# Side-chain swaps in a minibinder against a nuclear transport factor 2 family protein

The binder covers a surface of β-strands and adjoining loops on a nuclear transport factor 2 family protein from Flavobacteriales. Tyrosines and tryptophans lie across this surface, alongside acidic, basic and polar residues. All structures and binding outcomes here are computed, not measured in experiments.

Target sequence: MKNLILIGCLLLIFTSCEKKPRYTQNSEQIEIVKAAINDYDYQEWEKLMSHYADTAHIYYNTRSNVLSPKELAEFHKKNDVYFSTRAFEDENREYEMVEDNNGKTWVNFWGLWKGNLAANNKQIIIPVHITYQFIDNKIVTEYGYWNSSELQSELQKINTEKSATDSVQEPQAVEDIQEVIDIKDEDLE

Starting binder sequence: MSDDDRYYYVAIYARDKDGNEFLFAETPRILGLDEAEYQAENFLRGLERSGYDDEFEFEAYVELAD

The 66-residue binder meets the target mainly through its second strand, the following loop and two helices. Each mutant is made from, and compared with, the parent, meaning the best design so far.

## Tyr7Glu

Tyr7Glu is predicted to be tolerated, and the parent is retained. Neither side chain makes a steady target contact from this binder loop, which may explain the indifference. Elsewhere, binder Pro28 gains contact with target Arg63, while binder Glu35 loses its hydrogen bond to target Asn102.

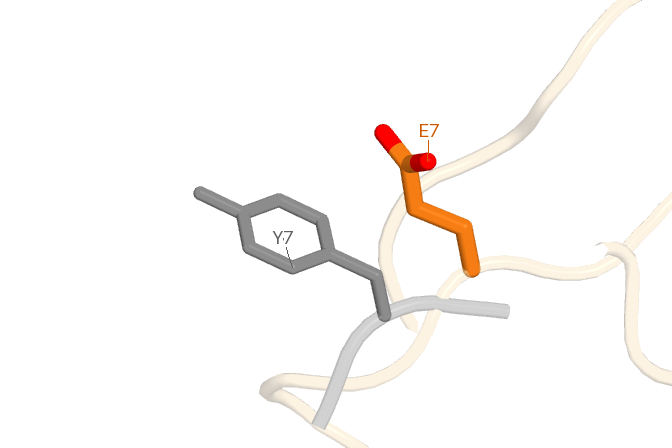
Tyr7Glu, with the old side chain gray and the new one orange; target residues, blue in close-ups, are too distant to appear. The close-ups each come from a single predicted structure, whose polar contacts are dashed; the description keeps to bonds found in a majority of the models.

## Ser50Arg

Ser50Arg underperforms in silico and is set aside. The loop serine only grazes target Trp110 and Pro127. The much longer arginine may be hard to accommodate there, but the mutant has no reliable bound model to confirm this.

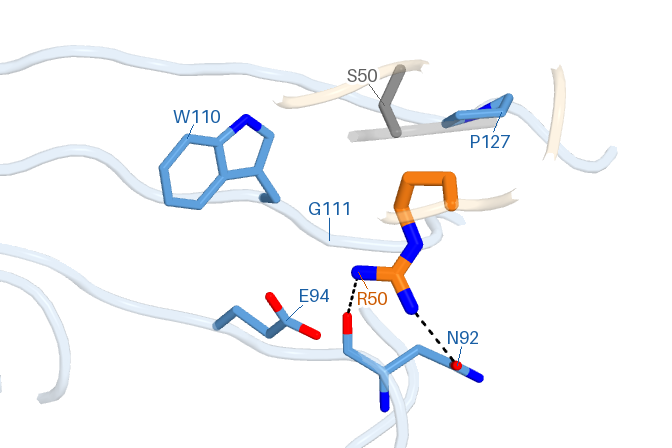
Ser50Arg beside target Glu94, Trp110 and Pro127.

## Pro28Val + Arg45Glu

Pro28Val + Arg45Glu is predicted to destabilize the complex and is dropped. In the parent, loop residue Pro28 rests against target Tyr59 and Tyr143, while helical Arg45 touches target Tyr23 and forms a salt bridge with target Glu96. Charge reversal could turn that attraction into repulsion, although the mutant's placement is uncertain and neither swap is isolated.

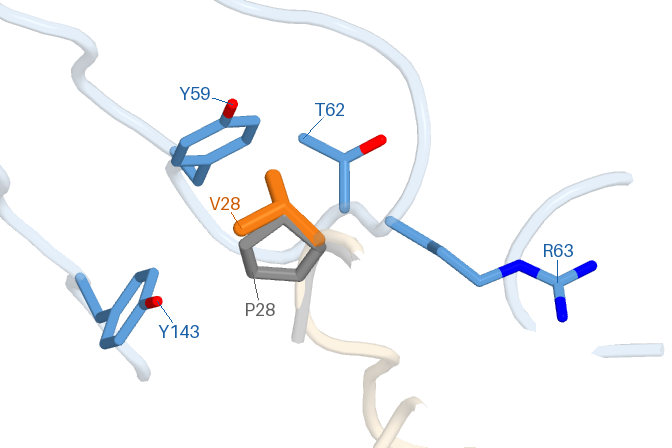
Pro28Val overlaid on the parent's pose, near target Tyr59 and Tyr143.

## Tyr38Glu

Tyr38Glu leaves predicted affinity about the same, so the parent stands. On the binder's first helix, the tyrosine lies against target Val98 and Asp100. Glutamate gives up the Val98 contact but hydrogen-bonds to target Asn101 and, along with binder Glu41, pairs with target Arg22. The polar gains may offset the lost packing.

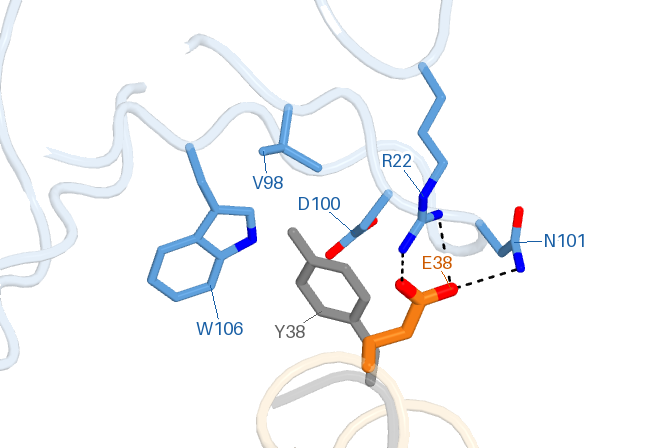
Tyr38Glu among target Arg22, Val98, Asp100 and Asn101.

## Phe24Leu

The predicted effect of Phe24Leu is negative, and phenylalanine stays. Its ring extends from the binder's second strand onto target Trp146 and Asn147. Leucine is also hydrophobic but lacks that broad, flat face, a plausible explanation that the mutant's uncertain geometry leaves untested.

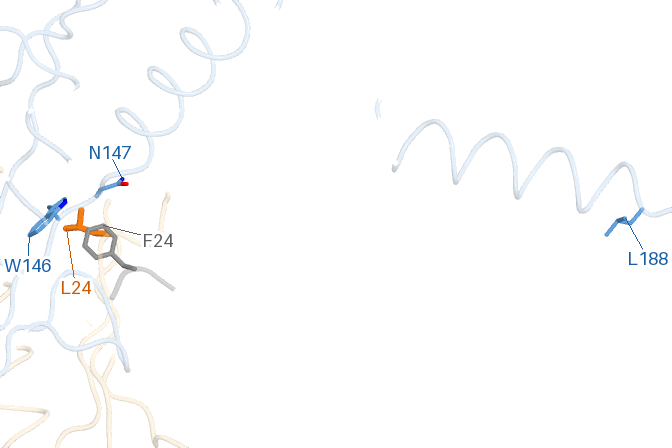
Phe24Leu with target Trp146, Asn147 and Leu188.

## Pro28Tyr

Pro28Tyr performs about as well as the parent in silico and is not adopted. Proline contacts target Tyr59 and Tyr143, but its replacement cannot be placed with confidence, so the contacts do not explain the tolerance.

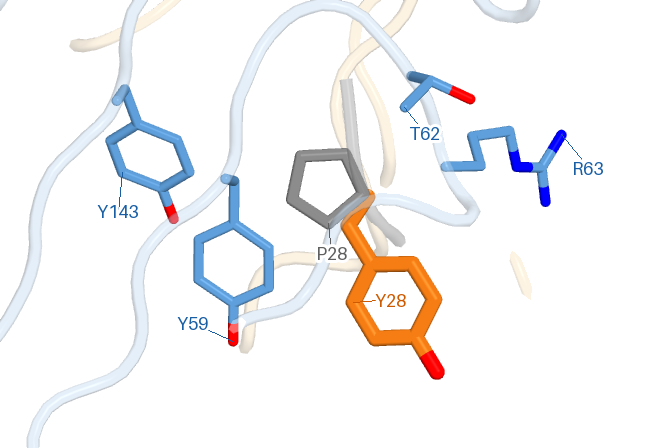
Pro28Tyr near target Tyr59, Arg63 and Tyr143.

## Arg49Ala + Tyr52Phe

Arg49Ala + Tyr52Phe is predicted to be damaging and is discarded. Binder Arg49 forms salt bridges with target Glu94 and Glu96 and leans on Trp110. Binder Tyr52 nestles against target Pro127, Trp146 and Asn147, hydrogen-bonding to the backbone at Pro127 and Asn147. The swaps remove both a positive charge and a hydroxyl. Either loss could matter, and no dependable pose emerges.

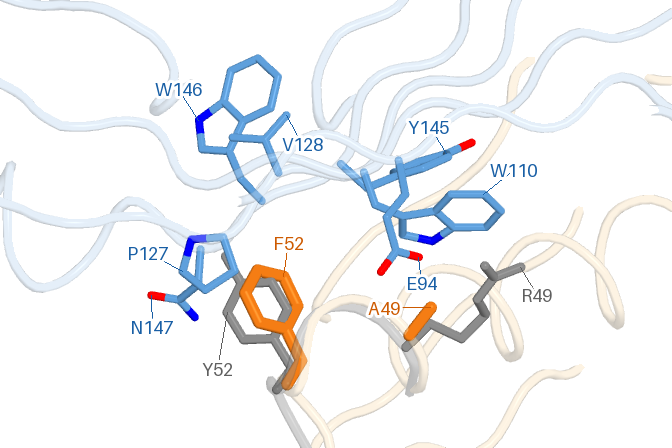
Arg49Ala + Tyr52Phe overlaid on the parent's pose, with target Glu94, Trp110, Pro127 and Asn147.

## Tyr38Arg + Arg49Gln

Predicted affinity is lower for Tyr38Arg + Arg49Gln, leaving the parent in place. Neutral glutamine cannot reproduce the salt bridges to target Glu94 and Glu96, and arginine replaces a ring lying on target Val98 and Asp100. The mutant's binding geometry is unresolved, and the cost cannot be assigned to either swap.

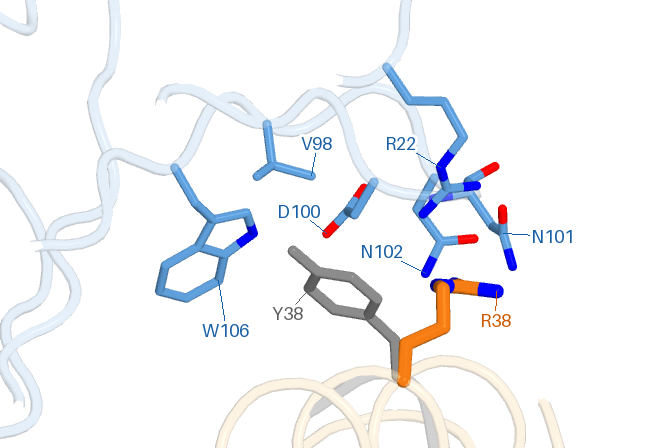
Tyr38Arg overlaid on the parent's pose, near target Arg22, Val98 and Asp100.

## Tyr38Phe

Tyr38Phe is predicted to be advantageous, and this mutant becomes the parent. The ring keeps its contacts with target Val98 and Asp100 and now also reaches Trp106. The binder shifts, and its Phe43 loses contact with target Tyr143. Removing the hydroxyl plausibly lets the ring settle more comfortably against the nonpolar valine and tryptophan.

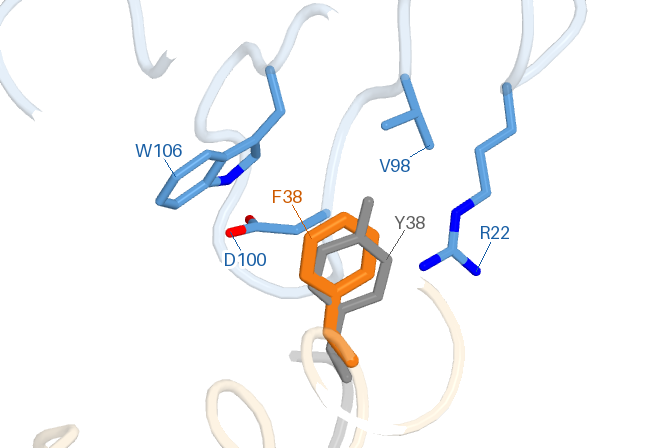
Tyr38Phe beside target Val98, Asp100 and Trp106.

## Phe43Gly

Phe43Gly outperforms the parent in silico by a wide margin and is carried forward. Phenylalanine on the first helix presses against target Tyr145, whereas glycine only brushes target His129 and Tyr145. The pose shifts again: binder Ile12 meets target Tyr145, binder Phe24 gains packing against target Trp146, and binder Glu26 forms a backbone-to-backbone hydrogen bond with target Thr62. Although glycine usually costs helix stability, removing the bulky ring may let the binder's strands sit closer to the target.

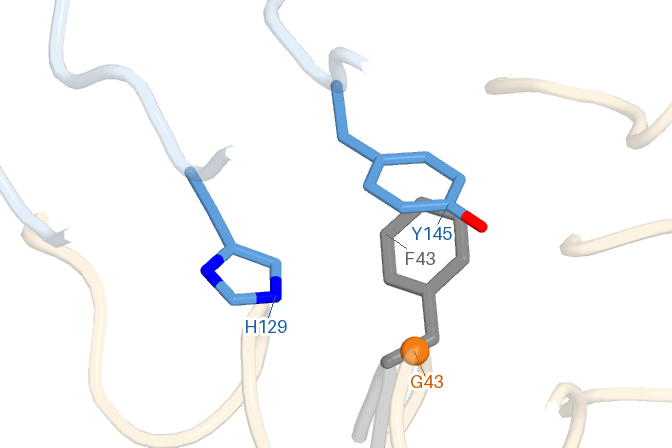
Phe43Gly facing target His129 and Tyr145.

## Glu26His + Gly51Asp

Glu26His + Gly51Asp is predicted to stabilize the complex, and both swaps enter the parent. Histidine preserves the backbone bond with target Thr62 and the packing against Arg63, and both it and binder Phe24 gain backbone hydrogen bonds to target Asn61. On the second helix, Asp51 touches target Pro127, where glycine has no steady partner. These gains appear to outweigh the loss of contact between target Tyr145 and binder Ile12 and Leu47, but neither swap can be credited alone.

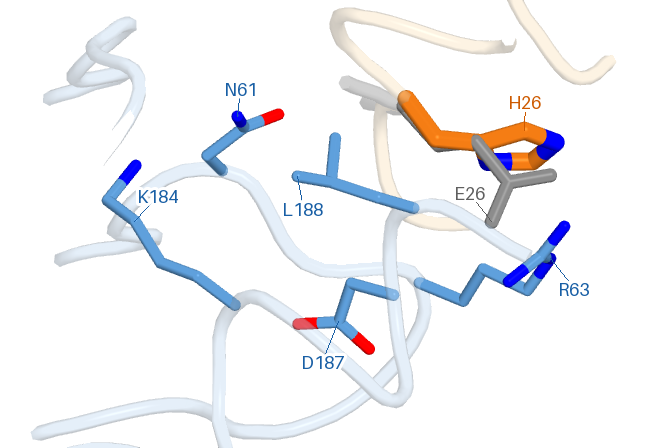
Glu26His with nearby target residues including Asn61 and Arg63.

## Tyr52Leu

Tyr52Leu is predicted to be severely damaging and is rejected. Leucine still touches target Pro127 but loses the packing against Trp146 and Asn147 and the hydrogen bonds to the target backbone. Binder His26 also loses its bond to target Asn61. The site seems to favor tyrosine's combination of a long aromatic group and a polar tip.

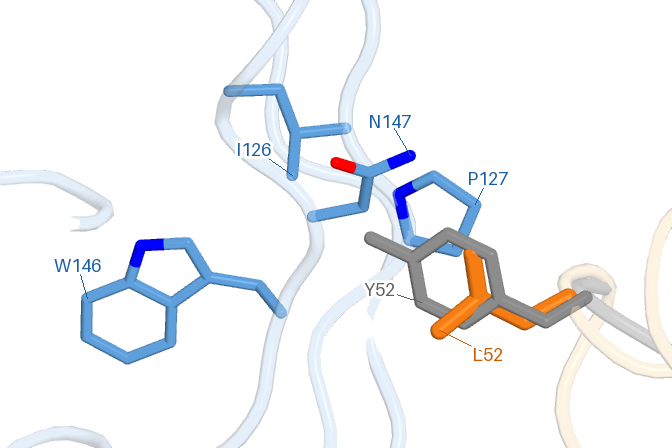
Tyr52Leu among target Ile126, Pro127, Trp146 and Asn147.

## Leu23Ile

The predicted effect of Leu23Ile is neutral, and the parent is unchanged. Leucine at this strand position has no steady target partner, and isoleucine merely skims target Arg63 and Leu188, suggesting a peripheral role. Binder Glu35 loses its packing against target Lys104 without evident cost.

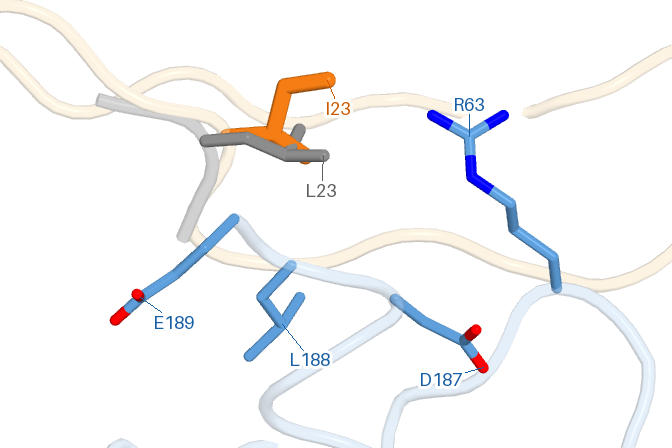
Leu23Ile near target Arg63 and Leu188.

## Arg49Pro

With Arg49Pro, predicted affinity is far lower, so arginine remains. Proline cannot supply the salt bridges to target Glu94 and Glu96 or the long side chain that lies on Trp110. Lacking a backbone amide hydrogen, it may also distort the first helix. No trustworthy pose is available to separate these effects.

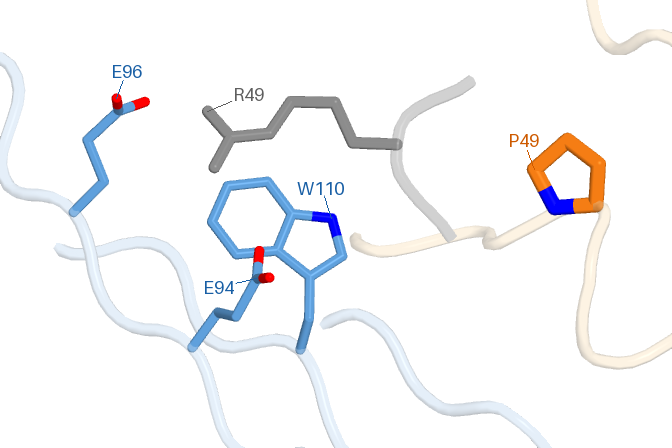
Arg49Pro overlaid on the parent's pose, with target Glu94, Glu96 and Trp110.

## Gly46Val

Gly46Val underperforms in silico and is not kept. The backbone hydrogen bond to target Trp110 survives, and valine adds packing against target Asn108, Trp110 and His129. The contacts alone therefore do not explain the decline. A β-branched side chain may crowd this close approach or strain the helix.

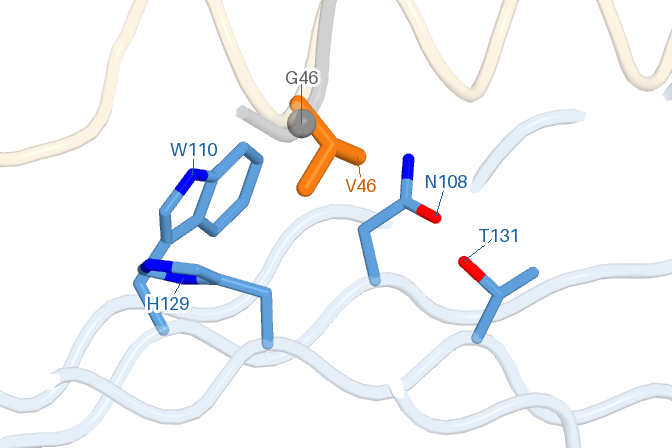
Gly46Val against target Asn108, Trp110, His129 and Thr131.

## Glu35Ala

Glu35Ala is predicted to be tolerated but does not displace the parent. The helical glutamate forms a salt bridge with target Lys104 while sitting near the like-charged target Asp100. Alanine removes attraction and repulsion together, and the two may roughly cancel. Binder Phe38 also picks up a contact with target Pro21.

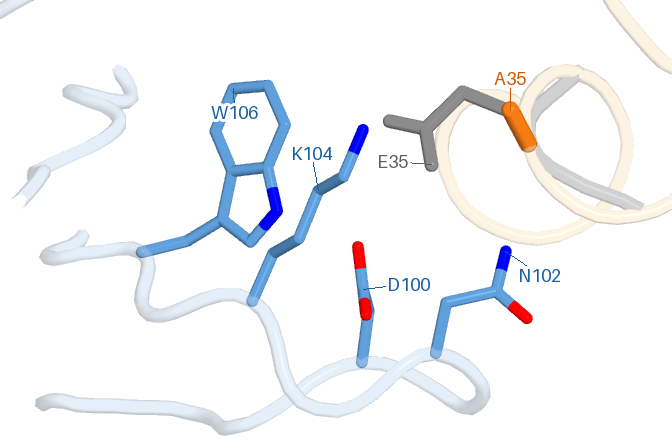
Glu35Ala near target Asp100, Asn102 and Lys104.

## Leu23Asn

Leu23Asn makes little difference to predicted affinity, and leucine is retained. Neither residue steadily engages the target. Elsewhere, binder Tyr9 and Glu63 gain packing and a salt bridge, respectively, with target Arg63, while binder His26 trades its backbone bond with target Thr62 for packing.

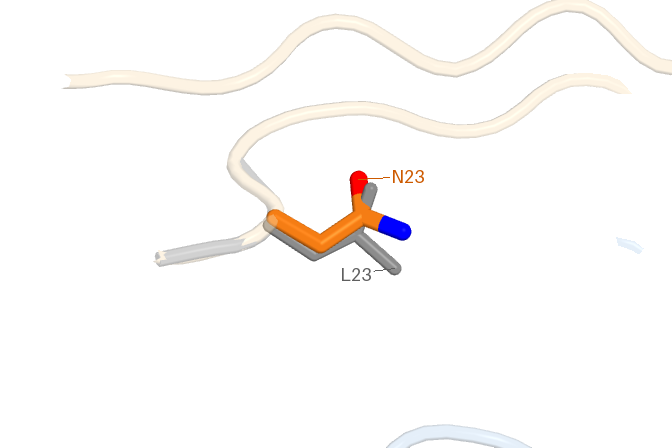
Leu23Asn with the parent overlaid on the mutant's pose and no target residue near enough to draw.

## What the predictions favor on this surface

The best design overall carries Glu26His + Tyr38Phe + Phe43Gly + Gly51Asp. It far outperforms the starting binder in silico, and its interface is modelled with confidence.

Final binder sequence: MSDDDRYYYVAIYARDKDGNEFLFAHTPRILGLDEAEFQAENGLRGLERSDYDDEFEFEAYVELAD

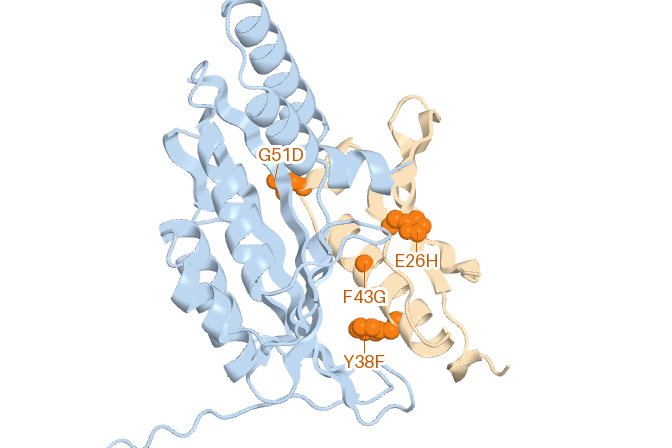
The final complex, with the target pale blue, the binder pale orange and side chains that differ from the start as orange spheres.

Along the binder's first helix, the predictions favor phenylalanine at position 38, against target Val98 and Trp106, and glycine at 43 and 46, where the target appears to leave little room. Arginines at 45 and 49 complement the acidic patch of target Glu94 and Glu96, although the evidence for their charge comes from paired swaps and a proline. Binder Gln39 and Asn42 add packing and hydrogen bonds, respectively, but are untested.

Around target Trp146 and Asn147, the favored binder residues are aromatic: phenylalanine at 24 and especially tyrosine at 52, which also bonds to the target backbone. Binder His26 and Asp51 are favored as a pair, the former lying along the target loop from Asn61 to Arg63 and the latter against target Pro127. Binder positions 7, 23 and 35 accept the replacements tried.

The predictions argue against leucine at binder positions 24 and 52, proline at 49, arginine at 50, and bulk at 43 or 46. On this surface, a side chain that adds local contact can still lower predicted affinity, so the fit of the whole binder matters.